The target is a NusB/RsmB/TIM44 domain-containing protein from Alphaproteobacteria, and the starting design is a 64-residue helical minibinder.

Target sequence: MDNKTKFKTRLAAVQLVSQQLINKEDIELLKVDFDNNYRNTKLEQNSEKITYNINFLSKIIGYYKKIKFENISIEIDKLINFKRNFAKWDTLNQAIILVSISEIRNSNKDKTKIILNDYLEISKFFVTTKETKLINSILDKLIYDKK

Starting design: SSVDDLILPVFKTQVNKGGDNEALNRTLRRLRKFLKITDEPSSIKRAKKLIKKVKEQIKENDKQ

Modelled complex:
């Protein structure tokens, strides 16, 4: 699977988890809807078809399901002294952090930098530069720092 | 591109979710950042349409 397809699939995972955090729906039902009704569609007549790898998305979502939001929230809140707890953050920032750390923790350690760089590049499309810098700092602490 | 087509629906969801002016201004800043990154005419048009909607929501909140 080429790097562009990995990137688009990671982007779709962020989109899917972001939607689940807003709607509180079953993530597996949302994925089925994405795979059947969103994938291979055009959003506009002149746009490209939406493409991602179904099996790789299933894998990433499987990793996401293994982590507990409450545990990640506790870890982050111990690492940083922000006035607002992670649980109160914008759902898009939450989604980027949750998806990325779940894939990194369930992947070979020599892939950590490659995976991290993809999610930071994804964040540049979705969030501000200030938010990307914050996400980078938090992920670095979650990956490398001791509590 | 198919990258932009994965990104823009997230912005549409954020705009449709709405919220207070803090949330709306955050969405506005994100859309403006996206405009600096994308060079596709259809993506620019879609993002500008969403920006207009966010600005209208901010004005509506200010009336209250």
């Amino acid at each position: 699977m080429d790097n562009k397809t990995k990137f688009k699939t990671r982007l779709a995972a962020v989109q899917l988890v972001s939607q689940q955090l807003i709607n509180k729906e079953d993530i597996e039902l949302l994925k089925v809807d994405f795979d059947n009704n969103y994938r291979n569609t055009k959003l506009e007549q002149n746009s490209e078809k939406i493409t991602y790898n179904i099996n790789f998305l299933s894998k990433i979502i499987g990793y996401y399901k293994k982590i507990k939001f409450e545990n990640i929230s506790i870890e982050i809140d111990k690492l940083i002294n922000f006035k607002r707890n992670f649980a109160k953050w914008d759902t898009l920032n939450q989604a980027i952090i949750l998806v990325s750390i779940s894939e990194i923790r369930n992947s070979n350690k020599d892939k950590t930098k490659i995976i991290l760089n993809d999610y930071l590049e994804i964040s540049k499309f979705f969030v501000t530069t200030k938010e990307t810098k914050l996400i980078n700092s938090i992920l670095d602490k979650l990956i490398y720092d001791k509590k | 591109s198919s990258v932009d087509d994965l990104i823009l629906p997230v912005f549409k969801t954020q705009v449709n979710k709405g919220g207070d002016n803090e949330a709306l201004n955050r969405t506005l800043r994100r859309l403006r950042k996206f405009l600096k990154i994308t060079d596709e005419p259809s993506s620019i048009k879609r993002a500008k349409k969403l920006i207009k909607k966010v600005k209208e929501q901010i004005k509506e909140n200010d009336k209250q």

The binder's first helix lays Val3, Leu6, Ile7, Val10 and Phe11 against a largely hydrophobic surface that includes the target's Leu11, Leu92, Phe125 and Phe126. Its second helix brings arginines to the target's Asp90 and Glu131, and its third reaches the target's Glu44. All structures here are computed, and every effect on binding is judged from those models without any measurement. Each mutant is compared with the template, meaning the best design so far, and mutated positions always belong to the binder.

The binder with leucine in place of Ile7 and valine in place of Phe11 is predicted to underperform the template by a wide margin. Both original residues lean on the target's Phe126, and Ile7 also meets its Leu11 and Phe125. The mutant cannot be placed reliably. Reshaping both side chains may loosen this hydrophobic cluster, but neither mutation can be blamed alone.

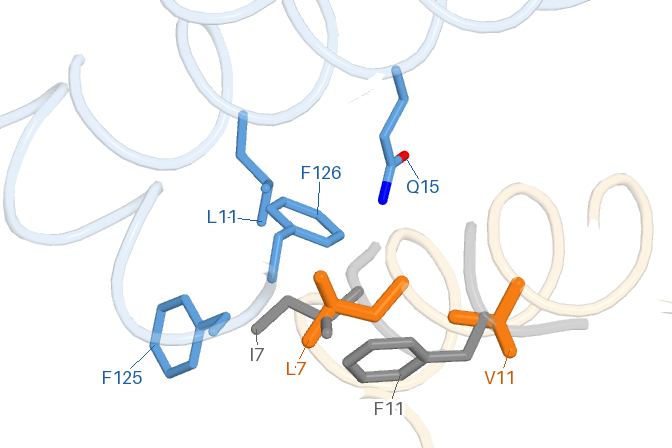
Leucine for Ile7 and valine for Phe11 near the target's Leu11, Phe125 and Phe126, with old side chains gray, new ones orange and target residues blue. Throughout, dashed lines are the polar contacts of just the one model drawn; the text goes by what most predictions agree on, which may be fewer bonds.

A quick computational pass on threonine in place of Asp5 and tyrosine in place of Arg30 suggests that they hurt binding severely. Asp5 hydrogen-bonds to the target's Tyr38 and Glu48, while Arg30 forms salt bridges with its Asp90 and Glu131. No dependable complex emerges. Tyrosine cannot supply arginine's charge, though the threonine may share the responsibility.

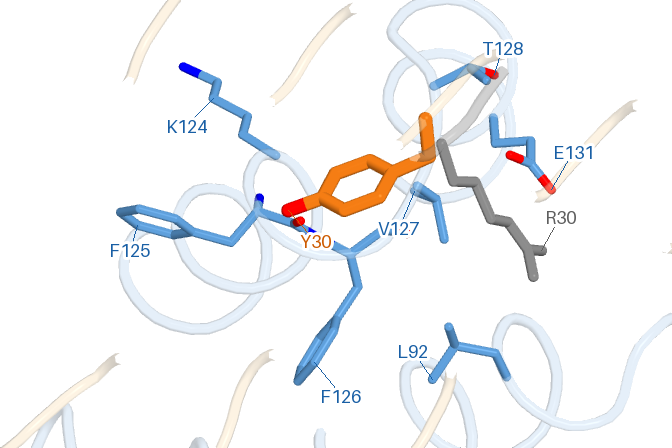
Tyrosine for Arg30, laid onto the earlier pose, near the target's Leu92, Phe126 and Glu131.

If methionine is put in place of Arg46, predicted binding stays flat. The arginine's salt bridge to the target's Glu44 gives way to a glancing contact. Exposed ion pairs compete with water and often add little, which may be the case here. The template is unchanged.

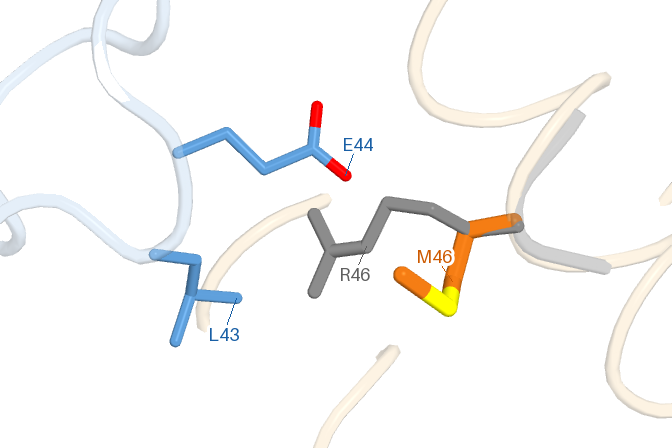
Methionine for Arg46 beside the target's Leu43 and Glu44.

With asparagine in place of Asp5 and leucine in place of Ile7, the modelled interface is plausibly much more stable. Asn5 gives up the bond to the target's Tyr38 but touches its Leu43 and bonds to the backbone of Lys49 as well as Glu48. Leu7 keeps isoleucine's partners, and the binder's Thr13 gains a hydrogen bond to the target's Gln15. Removing a negative charge beside a glutamate-bearing loop could help, although the mutations are not separated. Both enter the template.

Leucine's presence at position 7 here also casts suspicion on Val11 in the earlier pairing.

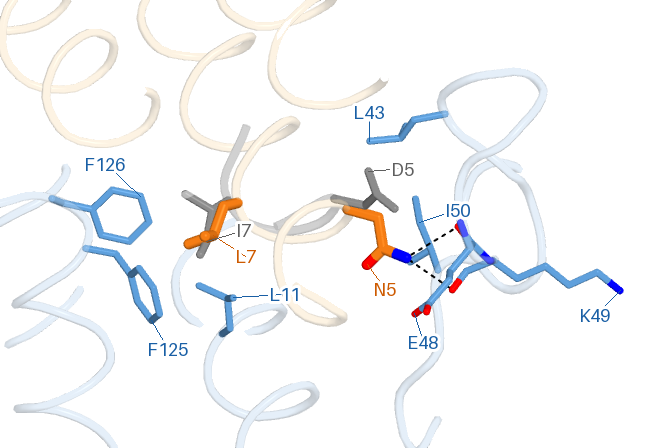
Asparagine for Asp5 and leucine for Ile7 among the target's Leu43, Glu48, Lys49, Ile50 and Phe125.

The binder with asparagine in place of Leu7 is expected to fall far short of the template. Leucine sits among the target's Leu11, Phe125 and Phe126, and without it the model finds no convincing arrangement. Asparagine is similar in size, so the likely problem is burying a polar amide among side chains that cannot hydrogen-bond to it.

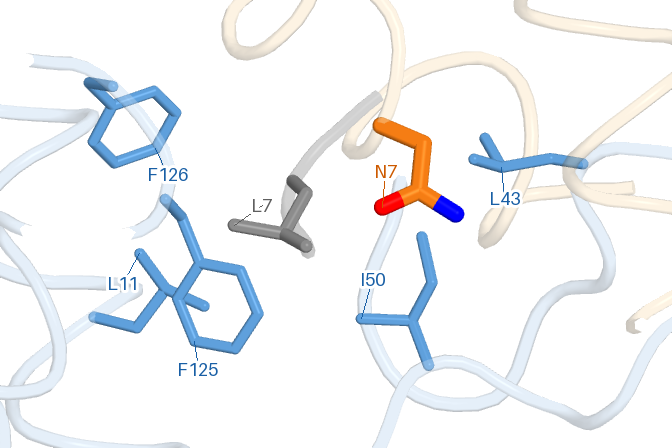
Asparagine for Leu7, laid onto the earlier pose, near the target's Leu11, Phe125 and Phe126.

At a first look, leucine in place of Phe11 seems to help predicted binding. Either side chain rests against the target's Phe126, so the contacts do not explain the gain. Leucine may simply fit better while still reaching farther than valine would. Leu11 joins the template.

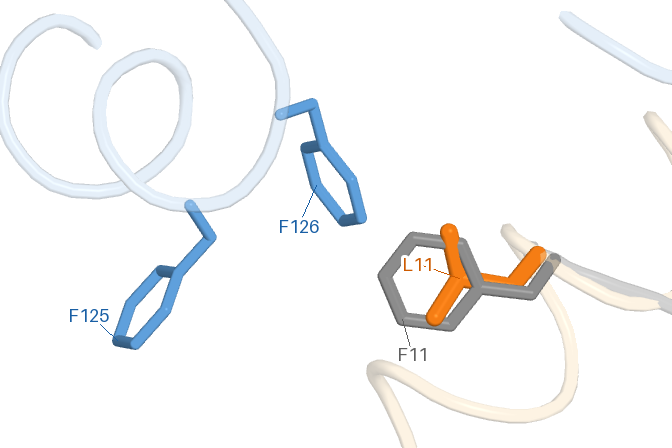
Leucine for Phe11 beside the target's Phe125 and Phe126.

If glutamine goes in place of Asn5 and lysine in place of Arg29, binding is expected to hold level. Gln5 trades the backbone bonds to the target's Glu48 and Lys49 for a hydrogen bond to its Ser47. Lys29 loses arginine's contact with the target's Thr128 and salt bridge with Glu131. Those interactions appear replaceable, but the template stays as it is.

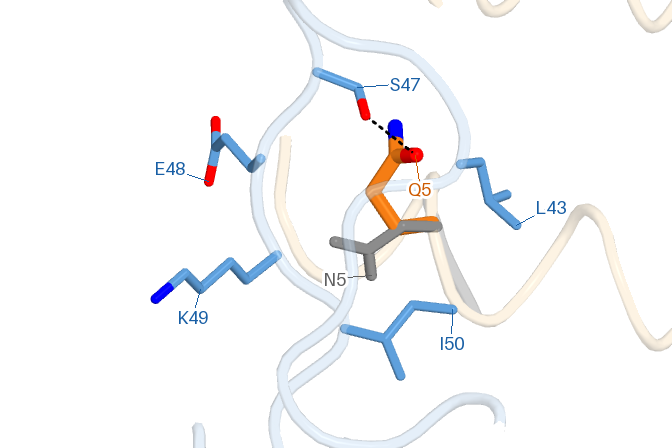
Glutamine for Asn5 along the target's Ser47, Glu48, Lys49 and Ile50.

After phenylalanine is put in place of Lys33, the computed interface looks far less stable. Lysine donates hydrogen bonds to the backbone of the target's Lys124 and Val127, at the end of a helix. The ring reaches the target's Phe125 but cannot make those bonds. Exposed backbone carbonyls probably value a positive donor more than extra hydrophobic contact.

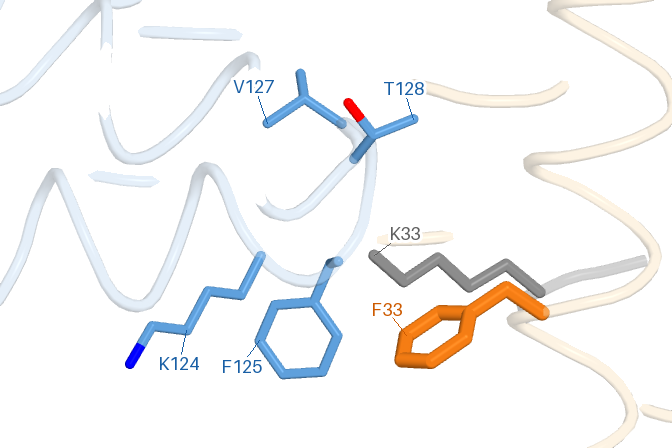
Phenylalanine for Lys33 near the target's Lys124, Phe125 and Val127.

The binder with phenylalanine in place of Val10 trails the template badly in the predictions. Valine nestles among the target's Gln15, Leu92 and Phe126. The ring instead meets its Ala12, Gln15, Leu16 and Phe34, the binder settles in a different position, and the binder's Leu11 leaves the target's Phe126. The original site seems too small for an aromatic group.

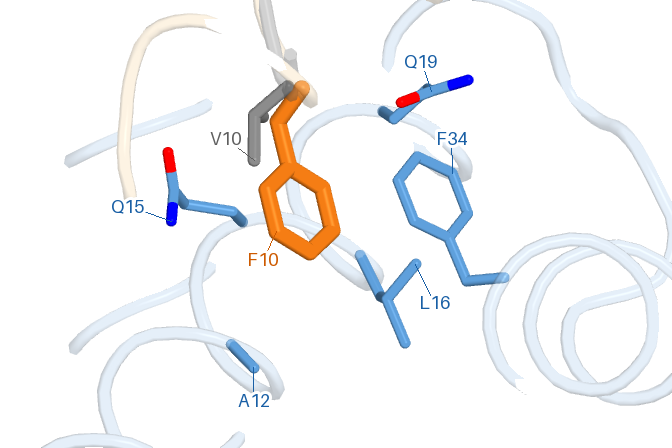
Phenylalanine for Val10, with the old binder laid onto the new pose, near the target's Ala12, Gln15, Leu16 and Phe34.

A quick calculation on alanine in place of Gln14 and aspartate in place of Glu22 points to much weaker binding. Gln14 hydrogen-bonds to the target's Ser18 and lies against its Leu92, whereas Glu22 only grazes its Arg84. The mutant's placement is too uncertain to interpret. Losing glutamine's contacts is the likelier cause, though aspartate is also a poorer helix former than glutamate.

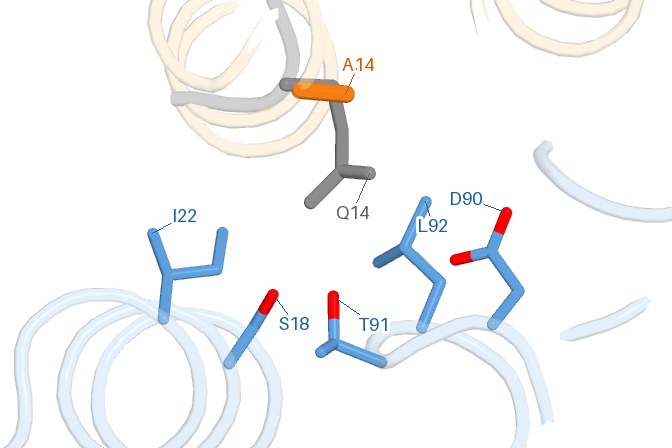
Alanine for Gln14 near the target's Ser18, Ile22 and Leu92.

If phenylalanine is used in place of Pro9 and glutamine in place of Lys17, modelled binding hardly moves. Proline only brushes the target's Gln15 in this template, while the ring engages its Gln15, Phe34 and Tyr38. Gln17 retains lysine's contact with the target's Ile22. Losses elsewhere, including that between the binder's Val3 and the target's Phe125, may offset the added contact. Neither mutation is kept.

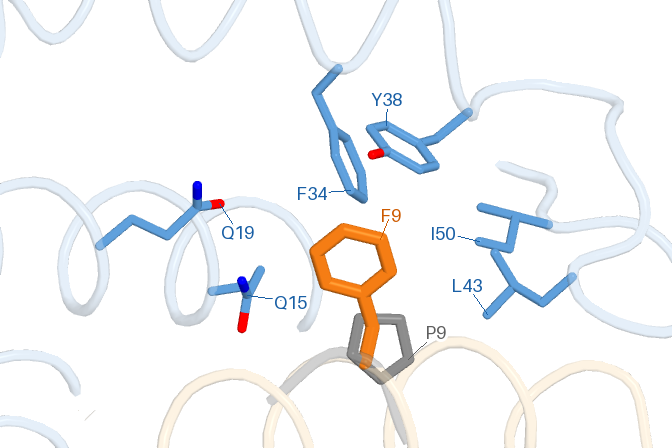
Phenylalanine for Pro9 near the target's Gln15, Phe34 and Tyr38.

With asparagine in place of Ile37, the predicted interface is plausibly as stable as before. Isoleucine touches the target's Phe125, and asparagine finds no lasting partner. Unlike position 7, which meets the same ring, this position probably lies at the rim, where a polar group can face water. Ile37 stays.

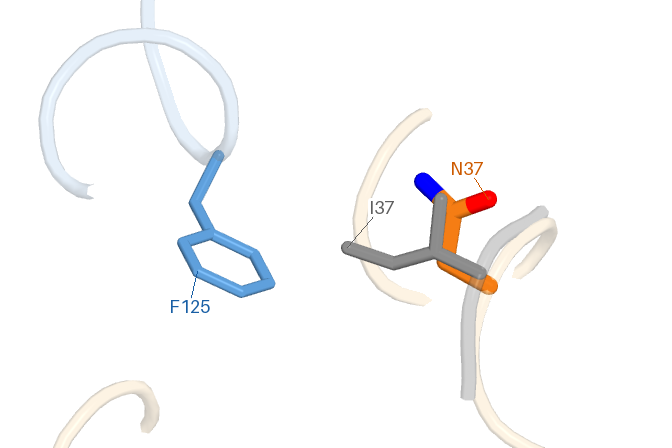
Asparagine for Ile37 beside the target's Phe125.

The binder with glutamine in place of Ser1 is predicted to match the template. Serine makes only marginal contact with the target's Glu48, and glutamine makes none consistently. The tip of the chain appears to contribute little, and Ser1 remains.

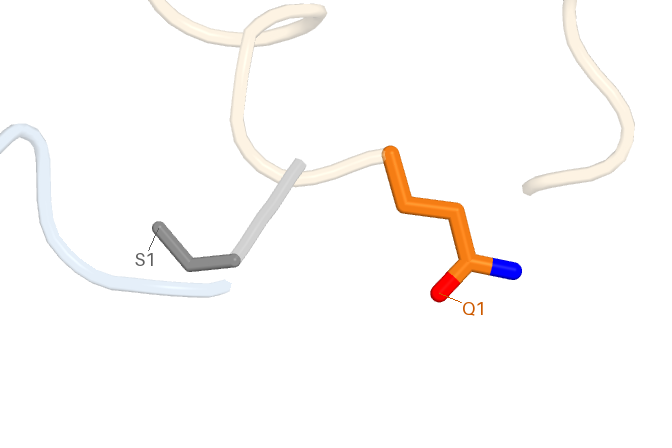
Glutamine for Ser1, with the old binder laid onto the new pose and no target residue close enough to draw.

On a quick pass, isoleucine in place of both Leu7 and Pro9 seems to improve computed binding. Ile7, the starting residue, keeps contact with the target's Phe125 and Phe126 but not its Leu11. Ile9 spans the target's Gln15, Phe34, Tyr38 and Leu43, and the binder's Ser2 gains bonds to the backbone of the target's Lys49 and Thr51.

Replacing proline restores a backbone amide hydrogen to the helix, but phenylalanine did that too without a net gain. Isoleucine's shape may fit better, or the change at position 7 may contribute. Both mutations are carried forward.

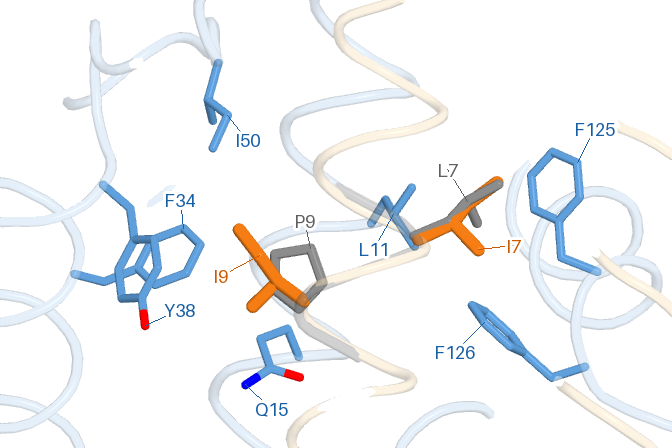
Isoleucine for Leu7 and Pro9 among the target's Gln15, Phe34, Tyr38, Phe125 and Phe126.

If aspartate is put in place of Ser42, expected binding stays about the same. Serine lies against the target's Glu44, while aspartate only skims its Glu44, Asn46 and Ser47. Such loose contact may explain why the added negative charge costs so little. The template keeps Ser42.

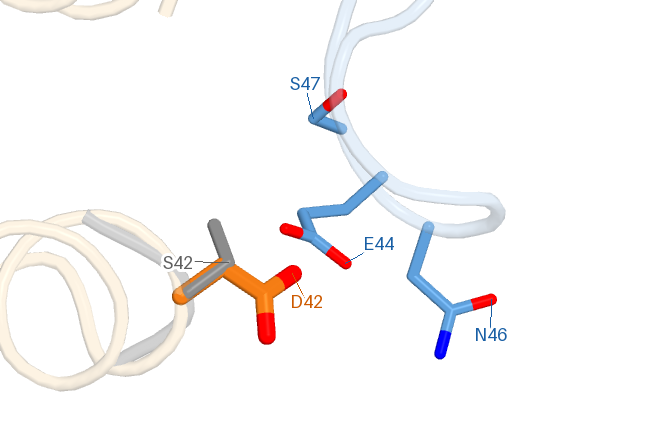
Aspartate for Ser42 near the target's Glu44, Asn46 and Ser47.

With asparagine in place of Leu6 and isoleucine in place of Arg26, the modelled interface is plausibly less stable. Asn6 bonds to the backbone of the target's Thr51 but loses leucine's contacts with its Phe34 and Ile50. Ile26 forfeits the salt bridge to the target's Asp90, and the binder's Ser2 loses its bonds to the loop around the target's Lys49. Either mutation could account for the decline.

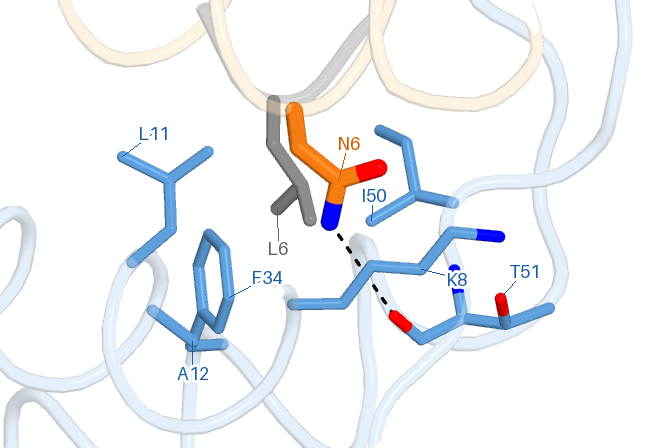
Asparagine for Leu6 among the target's Lys8, Leu11, Phe34, Ile50 and Thr51.

The binder with leucine in place of Asn5 and asparagine in place of Ser42 comes out level with the template in the predictions. Leu5 keeps contact with the target's Leu43 and Ile50 without asparagine's hydrogen bonds to its Ser47 and Glu48. Asn42 meets the target's Glu44 as serine does. Hydrophobic contact may compensate for the missing bonds, and neither mutation is adopted.

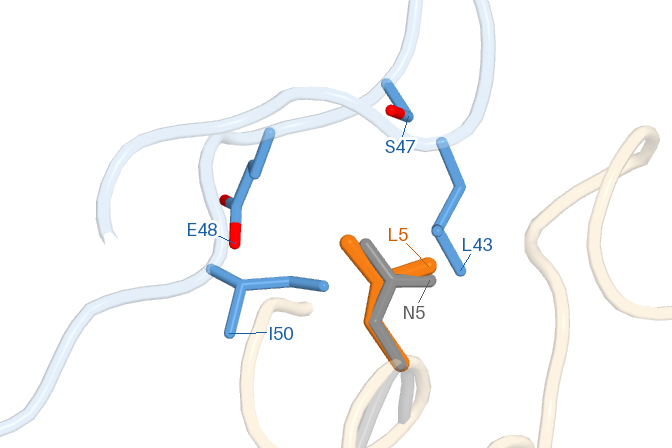
Leucine for Asn5 near the target's Leu43, Ser47, Glu48 and Ile50.

The best design overall carries asparagine in place of Asp5, isoleucine in place of Pro9 and leucine in place of Phe11, with position 7 back at isoleucine. It is predicted to bind far better than the starting design, through a confidently modelled interface.

Final design: SSVDNLILIVLKTQVNKGGDNEALNRTLRRLRKFLKITDEPSSIKRAKKLIKKVKEQIKENDKQ

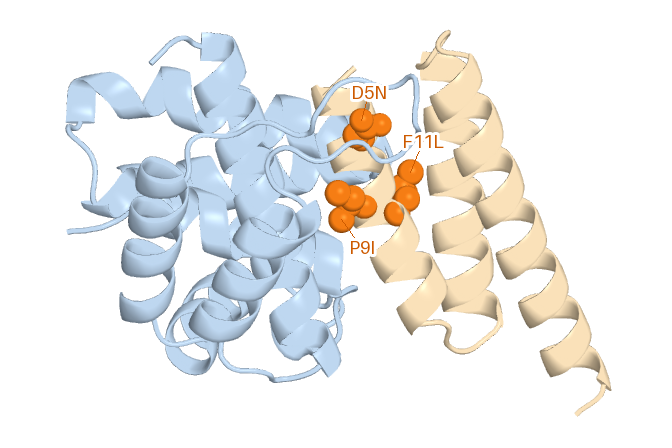
The whole final complex, with the target pale blue, the binder pale orange and side chains that differ from the start as orange spheres.

Against this target, the predictions favor a first helix with well-fitted aliphatic side chains: isoleucine or leucine at position 7, compact valine at 10 and leucine at 11, gathered around the target's Phe126. Leu6 and Ile9 extend this surface toward the target's Phe34, although neither is tested alone. Position 5 appears to prefer an uncharged residue, with asparagine, glutamine and leucine all accommodated.

Around this core, the models favor Lys33 as a donor to the target's backbone. Paired mutations give weaker support for keeping Gln14 by the target's Ser18, and Arg26 and Arg30 by its Asp90. Positions 1, 37, 42 and 46 tolerate the changes tried. The clearest things to avoid, by these predictions, are a polar side chain at position 7, a bulky ring at 10, and trading the hydrogen bonds at 33 for hydrophobic contact.